# Antibody side chains at the surface of a bacterial iron–sulfur protein

The target is a bacterial (4Fe-4S)-binding protein, or possibly one domain of it. The site is mostly helical, with adjoining loops, and mixes charged side chains with hydrophobic patches. The binder is an antibody Fv, numbered sequentially along each chain. All structures, gains, losses and neutral effects described here are computational estimates, not measurements.

Target sequence: MIASIGGASALLIVTEPTVSGLHDMKRVAELAAHFKVPAMVCVNKYDLNPGQTDAIEELAKKQKMVVLGRIPFDPIFTESMIQGKTIFEYNQDSETSKTVKEIWYNLLSTIQ

Starting design: VH: EVQLVESGGGLVQPGGSLRLSCAASGFTFSNYRMHWVRQAPGKGLEWVAYIQVKVGLDYYADSVKGRFTISADTSKNTAYLQMNSLRAEDTAVYYCARESDTPNRIIAGLGYWGQGTLVTVSS VL: DIQMTQSPSSLSASVGDRVTITCRASQSISDELAWYQQKPGKAPKLLIYSASSLQSGVPSRFSGSRSGTDFTLTISSLQPEDFATYYCQQYRNTPFTFGQGTKVEIK

Here is the predicted structure of the unmutated complex.
């Protein structure tokens, strides 16, 4: 799997606030640093474990990764998927849809 | 040079409405979150609201939810605070503020402030 | 909501004194804490962000530190222009609450 990371222009790590999420993010970040691929982080369902979210984001900052933002736990993801829609097609004005848009713009700003 | 200029303060009766403006210059307005912070006479600072200008994501303090609305007009580089159903406890100097720049897009506190505009809610 | 408990509410000090102001968060806020100085009739001025990072243009006698949810602003040698009110603010989660303030006065 090292070869597929070495070919990437940038890496986005989307993780959840769990002990395994922190360990997985750390391993991927170490590979990205080895191949000199810039890395970015977004914690999904961050409010399910604020303490672990803090730990993930602090580690990311220490390792000079860009924290793009965080996405709350929200039923909109499941509700939109059942209808075969994106969250933006389902409800573009929801707080979660706006948060995801902000993260998207932060991503675009970072990779340029 | 970053500049923020508030206007629209004044005397208003309880239950009335007032709209504050924050004219911004010296930066790309749509790239930032803009905040309102207020200070009642002789009291401490109270965060009121922010808006992420590009996407319209807004948040409010509980004390003003349902009564105040923050908005932004990118064509005028101006943020607004619409204040409805005003109460005596809303009497304060209202500051607009912008977050500081940081590497890695980390929020760094409020590095730029206007001079404030006074709102007095009194019979 | 995250409560910021700032202490002391006021203090008296002389030029040259070392001054310490403390802020405690009611829950973890990581390092997402700022310190502001405010003089009468003026807007607040950012001193410290990210708990310990000095804002550009702020004298090096100001410093910030963190131990868990306890945050400290230190002025190593108080100057005449440092007599003001100081506020902490957490910006981890909305609402971005301030401490109650600490007034630093001439002894």
């Amino acid at each position: 799997m090292i070869a597929s990371i070495g070919g990437a222009s940038a890496l986005l790590i989307v993780t959840e606030p769990t002990v395994s999420g922190l360990h997985d993010m750390k391993r991927v970040a170490e590979l990205a640093a080895h191949f000199k691929v810039p890395a970015m982080v977004c914690v999904n369902k961050y409010d399910l474990n604020p303490g672990q979210t803090d730990a993930i984001e602090e580690l990311a900052k220490k390792q000079k990764m860009v924290v793009l933002g965080r996405i709350p736990f929200d039923p909109i993801f499941t509700e939109s998927m059942i209808q075969g829609k994106t969250i933006f097609e389902y409800n573009q004005d929801s707080e979660t849809s706006k948060t995801v848009k902000e993260i998207w713009y932060n991503l675009l700003s970072t990779i340029q | 040079e970053v500049q923020l200029v508030e206007s629209g303060g004044g005397l208003v009766q309880p239950g009335g409405s007032l709209r504050l403006s924050c004219a911004a210059s010296g930066f790309t307005f749509s790239n930032y979150r803009m905040h309102w912070v207020r200070q009642a006479p002789g009291k401490g600072l109270e965060w009121v609201a922010y808006i992420q200008v590009k996407v319209g994501l807004d948040y409010y303090a509980d004390s003003v939810k349902g009564r105040f609305t923050i908005s932004a007009d990118t064509s005028k580089n101006t943020a607004y605070l619409q204040m409805n159903s005003l109460r005596a406890e809303d009497t304060a100097v209202y500051y607009c503020a912008r977050e500081s720049d940081t590497p890695n897009r980390i929020i760094a506190g409020l590095g730029y402030w206007g001079q404030g505009t006074l709102v007095t809610v009194s019979s | 909501d995250i409560q910021m408990t700032q202490s002391p509410s006021s203090l008296s000090a002389s030029v040259g004194d070392r001054v310490t102001i403390t802020c405690r968060a009611s829950q973890s806020i990581s390092d997402e804490l700022a310190w502001y100085q405010q003089k009468p009739g003026k807007a607040p001025k950012l001193l410290i962000y990210s708990a310990s990072s000095l804002q550009s243009g702020v004298p090096s006698r100001f410093s910030g530190s963190r131990s868990g949810t306890d945050f400290t602003l230190t002025i190593s040698s108080l100057q005449p222009e440092d007599f003001a009110t100081y506020y902490c603010q957490q910006y981890r989660n909305t609402p971005f609450t301030f401490g109650q303030g600490t007034k630093v006065e001439i002894k």

## Variant 1

The heavy-chain Ile106→Glu form is predicted to grip the target about as tightly as the starting design. Neither side chain makes steady contact from this CDR-H3 position. Light-chain Asp31 loses its salt bridge to target Lys61 at no apparent cost. The starting design is kept.

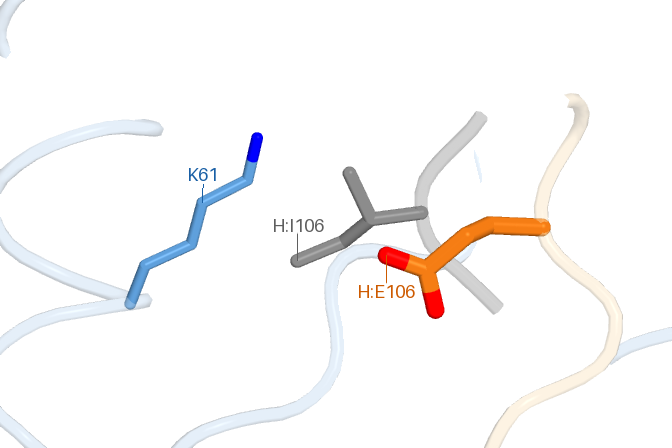
Heavy-chain Ile106→Glu near target Lys61, with the old side chain gray, the new one orange and target residues blue. Dashes in these pictures mark polar contacts in a single prediction; the discussion ignores those that don't recur across predictions.

## Variant 2

With heavy-chain Lys54→Asp/light-chain Glu32→Tyr, predicted binding is greatly diminished. Lys54, in CDR-H2, originally rests against target Tyr105. Glu32, in CDR-L1, forms a salt bridge with target Lys61, despite lying near the like-charged target Glu57. The variant cannot be placed reliably, and neither replacement can be blamed alone. Both are dropped.

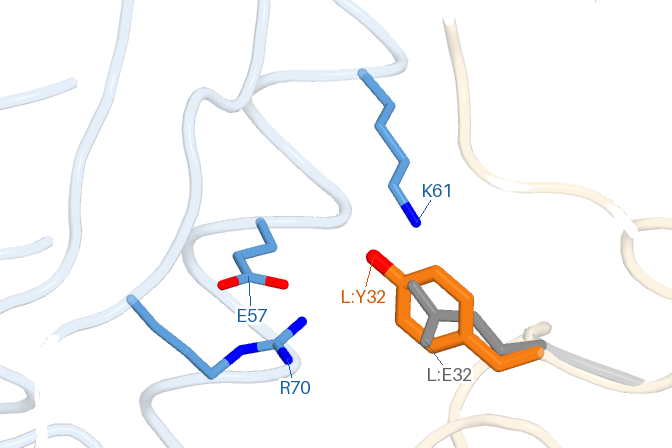
Light-chain Glu32→Tyr, overlaid on the earlier pose, with target Glu57, Lys61 and Arg70.

## Variant 3

For heavy-chain Ile106→Thr, the prediction is little change in binding. Threonine reaches target Lys61, and light-chain Asn93 gains a hydrogen bond to target Arg70, but heavy-chain Asn104 leaves target Val66. These shifts may cancel, and the replacement is not kept.

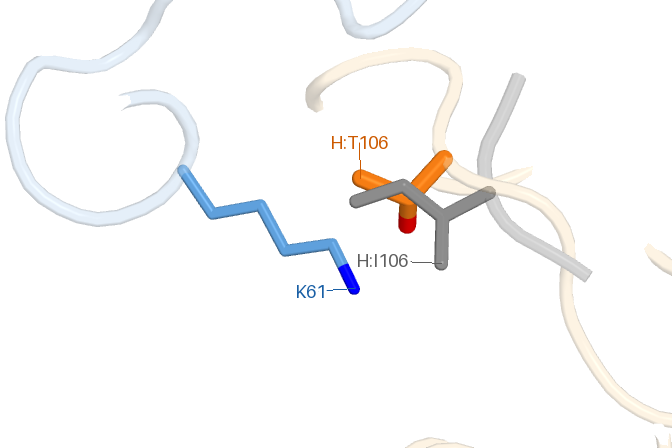
Heavy-chain Ile106→Thr with target Lys61.

## Variant 4

The heavy-chain Lys54→Ser form is expected to hold the target less tightly and is discarded. Its binding geometry is uncertain, but serine is plausibly too short to cover the ring of target Tyr105 as lysine's methylene groups do.

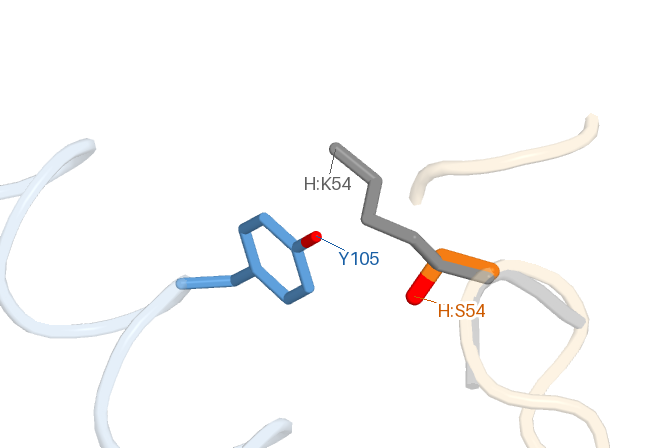
Heavy-chain Lys54→Ser, overlaid on the earlier pose, with target Tyr105.

## Variant 5

Light-chain Ser30→Arg/Glu32→Asp sharply reduces predicted binding, and no dependable pose emerges. Ser30, in CDR-L1, normally sits against target Asp54 and hydrogen-bonds to target Glu58. Arginine may crowd that fit, or aspartate may fall short of target Lys61 despite retaining the charge. The effects cannot be separated, and neither replacement is retained.

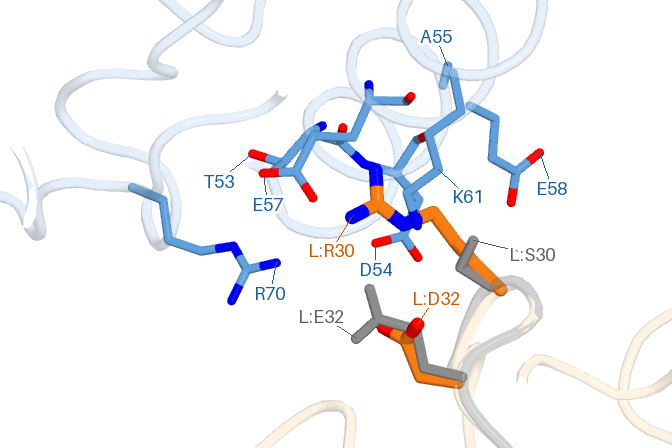
Light-chain Ser30→Arg/Glu32→Asp, overlaid on the earlier pose, with target Asp54, Glu57, Glu58 and Lys61.

## Variant 6

For light-chain Glu32→Leu, the computed result is a large loss of binding, with no trustworthy placement. Leucine cannot form the salt bridge to target Lys61. This isolated replacement suggests that a carboxylate with glutamate's reach matters here, consistent with the tyrosine and aspartate variants. Glu32 stays.

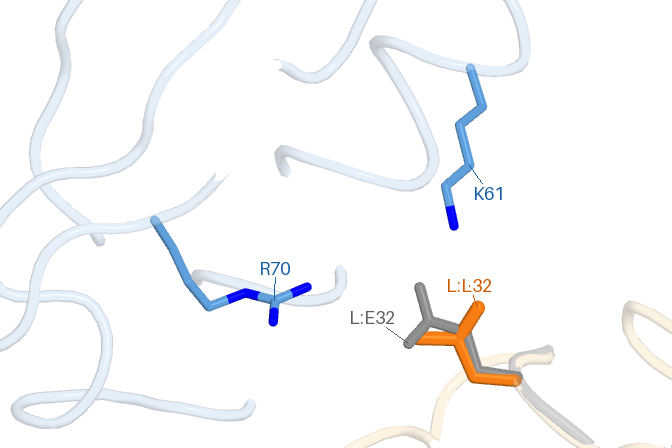
Light-chain Glu32→Leu, overlaid on the earlier pose, with target Lys61 and Arg70.

## Variant 7

The heavy-chain Tyr59→Leu form has about the same predicted grip as the starting design, which stands. In CDR-H2, tyrosine only grazes target Glu95 and Thr99, and leucine grazes just Glu95, so there seems little to lose. Heavy-chain Ile106 meets target Val67, while heavy-chain Asn104 releases target Val66.

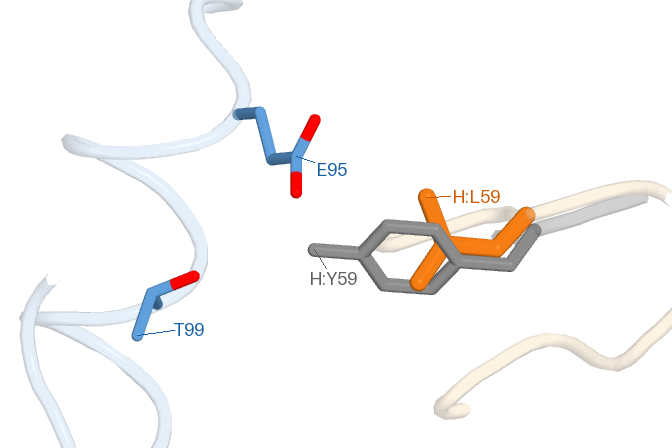
Heavy-chain Tyr59→Leu with target Glu95 and Thr99.

## Variant 8

With heavy-chain Arg33→Glu/Gly56→Glu, modelled binding falls steeply and the pose is unresolved. Arg33, in CDR-H1, lightly contacts target Glu102, while Gly56, in CDR-H2, has no steady partner. New negative charge may repel target Glu102, or losing glycine may strain the loop. The pair is set aside.

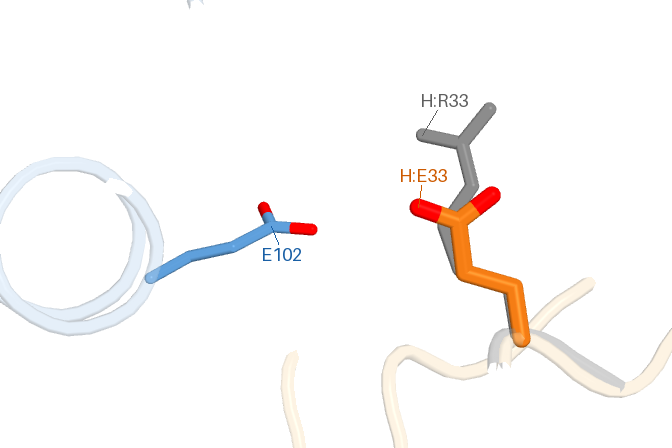
Heavy-chain Arg33→Glu, overlaid on the earlier pose, with target Glu102.

## Variant 9

Heavy-chain Lys54→Glu is predicted to do little to binding and is not adopted. Glutamate lies against target Tyr105 as lysine did. Heavy-chain Asn31 gains a hydrogen bond to that tyrosine, and heavy-chain Asn104 loses target Val66. Since reversing the charge is tolerated whereas serine is not, length probably matters more than charge.

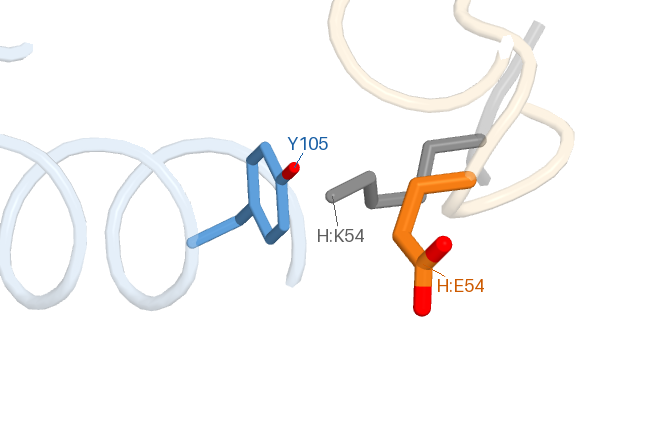
Heavy-chain Lys54→Glu with target Tyr105.

## Variant 10

The heavy-chain Tyr59→Phe/Ile106→Asn form is predicted to grip more tightly and becomes the best design so far. Phe59 packs against target Lys98, whose hydrocarbon stem suits a nonpolar ring, while heavy-chain Asn106 just brushes target Lys61.

Elsewhere, heavy-chain Gln52 meets target Tyr105, heavy-chain framework Lys65 forms a salt bridge with target Glu95, and light-chain Ser28 meets target Pro50. Light-chain Glu32 is no longer close to target Glu57, possibly easing repulsion. Heavy-chain Asn104 loses target Val66, and light-chain Asp31 loses target Lys61. Neither replacement can take sole credit.

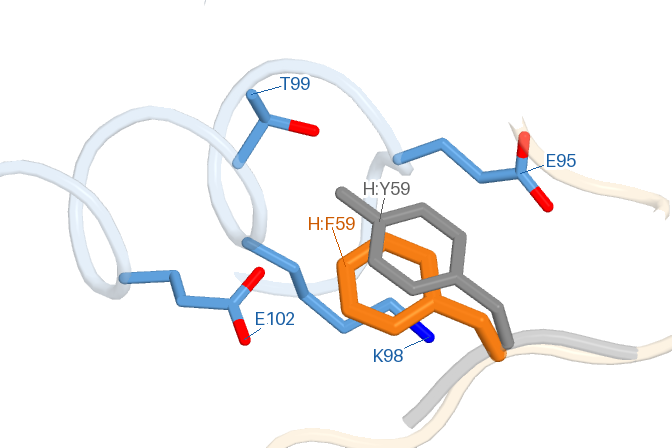
Heavy-chain Tyr59→Phe, with the old binder overlaid on the new pose, beside target Glu95, Lys98, Thr99 and Glu102.

## Variant 11

With heavy-chain Leu57→Tyr/light-chain Ser28→Tyr, predicted binding is far weaker than in variant 10. Leu57, in CDR-H2, fits against target Lys98, Lys101 and Glu102. Ser28, in CDR-L1, touches target Pro50 and hydrogen-bonds to target Asp54. Either bulky ring might crowd its site, but no reliable pose shows which. Both are dropped.

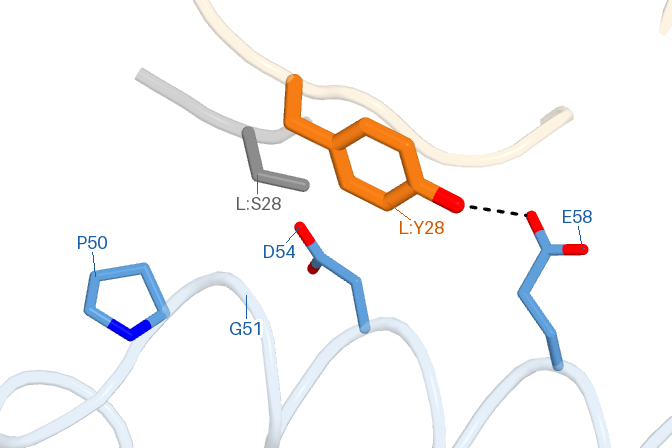
Light-chain Ser28→Tyr with target Pro50, Gly51, Asp54 and Glu58.

## Variant 12

For heavy-chain Arg105→Phe, the prediction is stronger binding, and the replacement joins the best design so far. Arginine has no steady partner at this CDR-H3 position, whereas phenylalanine settles against target Val66 and Asn106. Covering nonpolar surface probably outweighs the lost contact between heavy-chain Gln52 and target Tyr105.

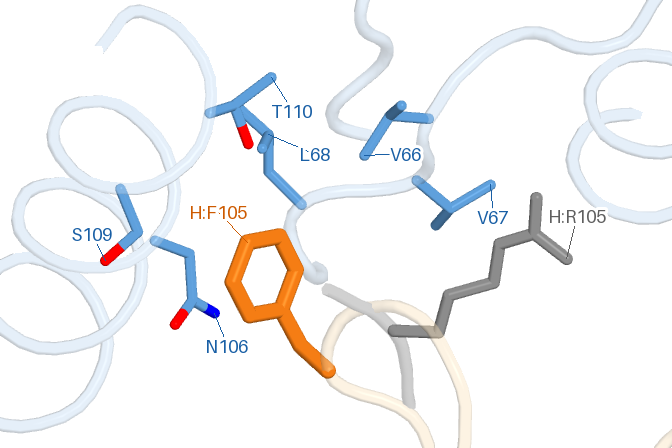
Heavy-chain Arg105→Phe with target Val66, Val67, Leu68 and Asn106.

## Variant 13

The light-chain Ser28→Pro form is expected to grip about as tightly as variant 12 and is not kept. Proline gives up the hydrogen bond to target Asp54 but packs against target Gly51 as well as Pro50, apparently an even trade.

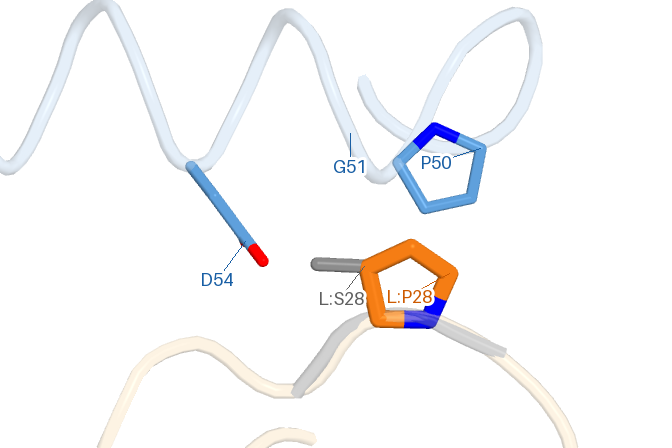
Light-chain Ser28→Pro with target Pro50, Gly51 and Asp54.

## Variant 14

Heavy-chain Asp58→Glu diminishes predicted binding. This CDR-H2 residue keeps its backbone hydrogen bond to target Lys98 but loses the salt bridge, suggesting that the extra methylene misplaces the carboxylate. Heavy-chain Phe59 gains contact with target Glu95, but heavy-chain Lys65 loses its salt bridge there. Asp58 stays.

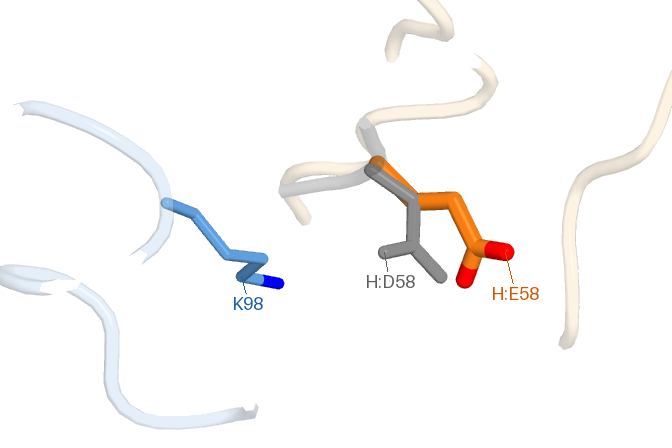
Heavy-chain Asp58→Glu with target Lys98.

## Variant 15

For heavy-chain Asn106→Arg, the computed result is weaker binding. Where asparagine only skims target Lys61, arginine brings a positive charge close to it. Repulsion is a likely cause, since neutral and acidic residues are tolerated here in earlier variants. Asparagine is retained.

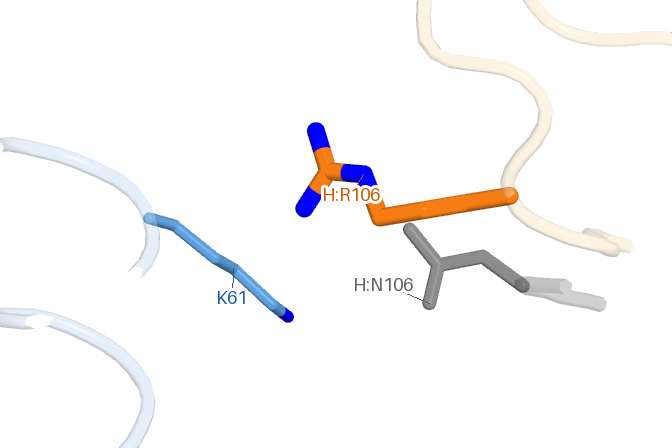
Heavy-chain Asn106→Arg with target Lys61.

## Variant 16

The heavy-chain Leu57→Ser form is predicted to grip more tightly than variant 12 and is adopted. Serine keeps contact with target Lys98 and Glu102, gives up Lys101, and adds a hydrogen bond to Glu102. Heavy-chain Tyr50 and Gln52 now pack against target Glu102, and heavy-chain Val55 against target Lys101. The small polar residue seems to let its neighbours approach.

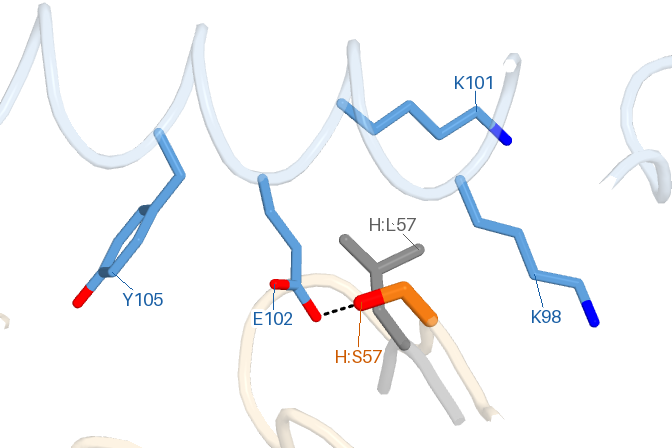
Heavy-chain Leu57→Ser with target Lys98, Lys101, Glu102 and Tyr105.

## What the target wants from a binder

Variant 16 is the best overall, carrying heavy-chain Leu57→Ser/Tyr59→Phe/Arg105→Phe/Ile106→Asn. It is predicted to bind far better than the starting design, with a confidently modelled interface.

Final design: VH: EVQLVESGGGLVQPGGSLRLSCAASGFTFSNYRMHWVRQAPGKGLEWVAYIQVKVGSDFYADSVKGRFTISADTSKNTAYLQMNSLRAEDTAVYYCARESDTPNFNIAGLGYWGQGTLVTVSS VL: DIQMTQSPSSLSASVGDRVTITCRASQSISDELAWYQQKPGKAPKLLIYSASSLQSGVPSRFSGSRSGTDFTLTISSLQPEDFATYYCQQYRNTPFTFGQGTKVEIK

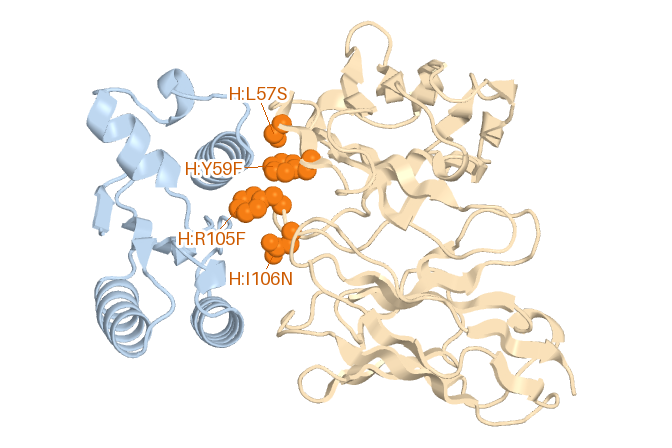
The final complex, with the target pale blue, the binder pale orange and side chains that differ from the start as orange spheres.

On the heavy chain, the predictions favor small, polar Ser57 at target Glu102, supported by Arg33, Tyr50 and Gln52. They favor short, acidic Asp58 at target Lys98, a long side chain at position 54 against target Tyr105, and Phe105 over target Val66, Leu68 and Asn106. Phe59 and Lys65 complete the surface at target Lys98 and Glu95, although Phe59 was tested only alongside heavy-chain Asn106.

On the light chain, they favor keeping Glu32 opposite target Lys61. Serine or proline suits position 28 beside target Pro50. Ser30, Arg66 and Arg92 engage the acidic patch of target Asp54, Glu57 and Glu58, though their individual contributions are untested.

The predictions argue against shortening heavy-chain position 54 to serine, lengthening heavy-chain Asp58, placing a positive charge near target Lys61, or removing the carboxylate of light-chain Glu32.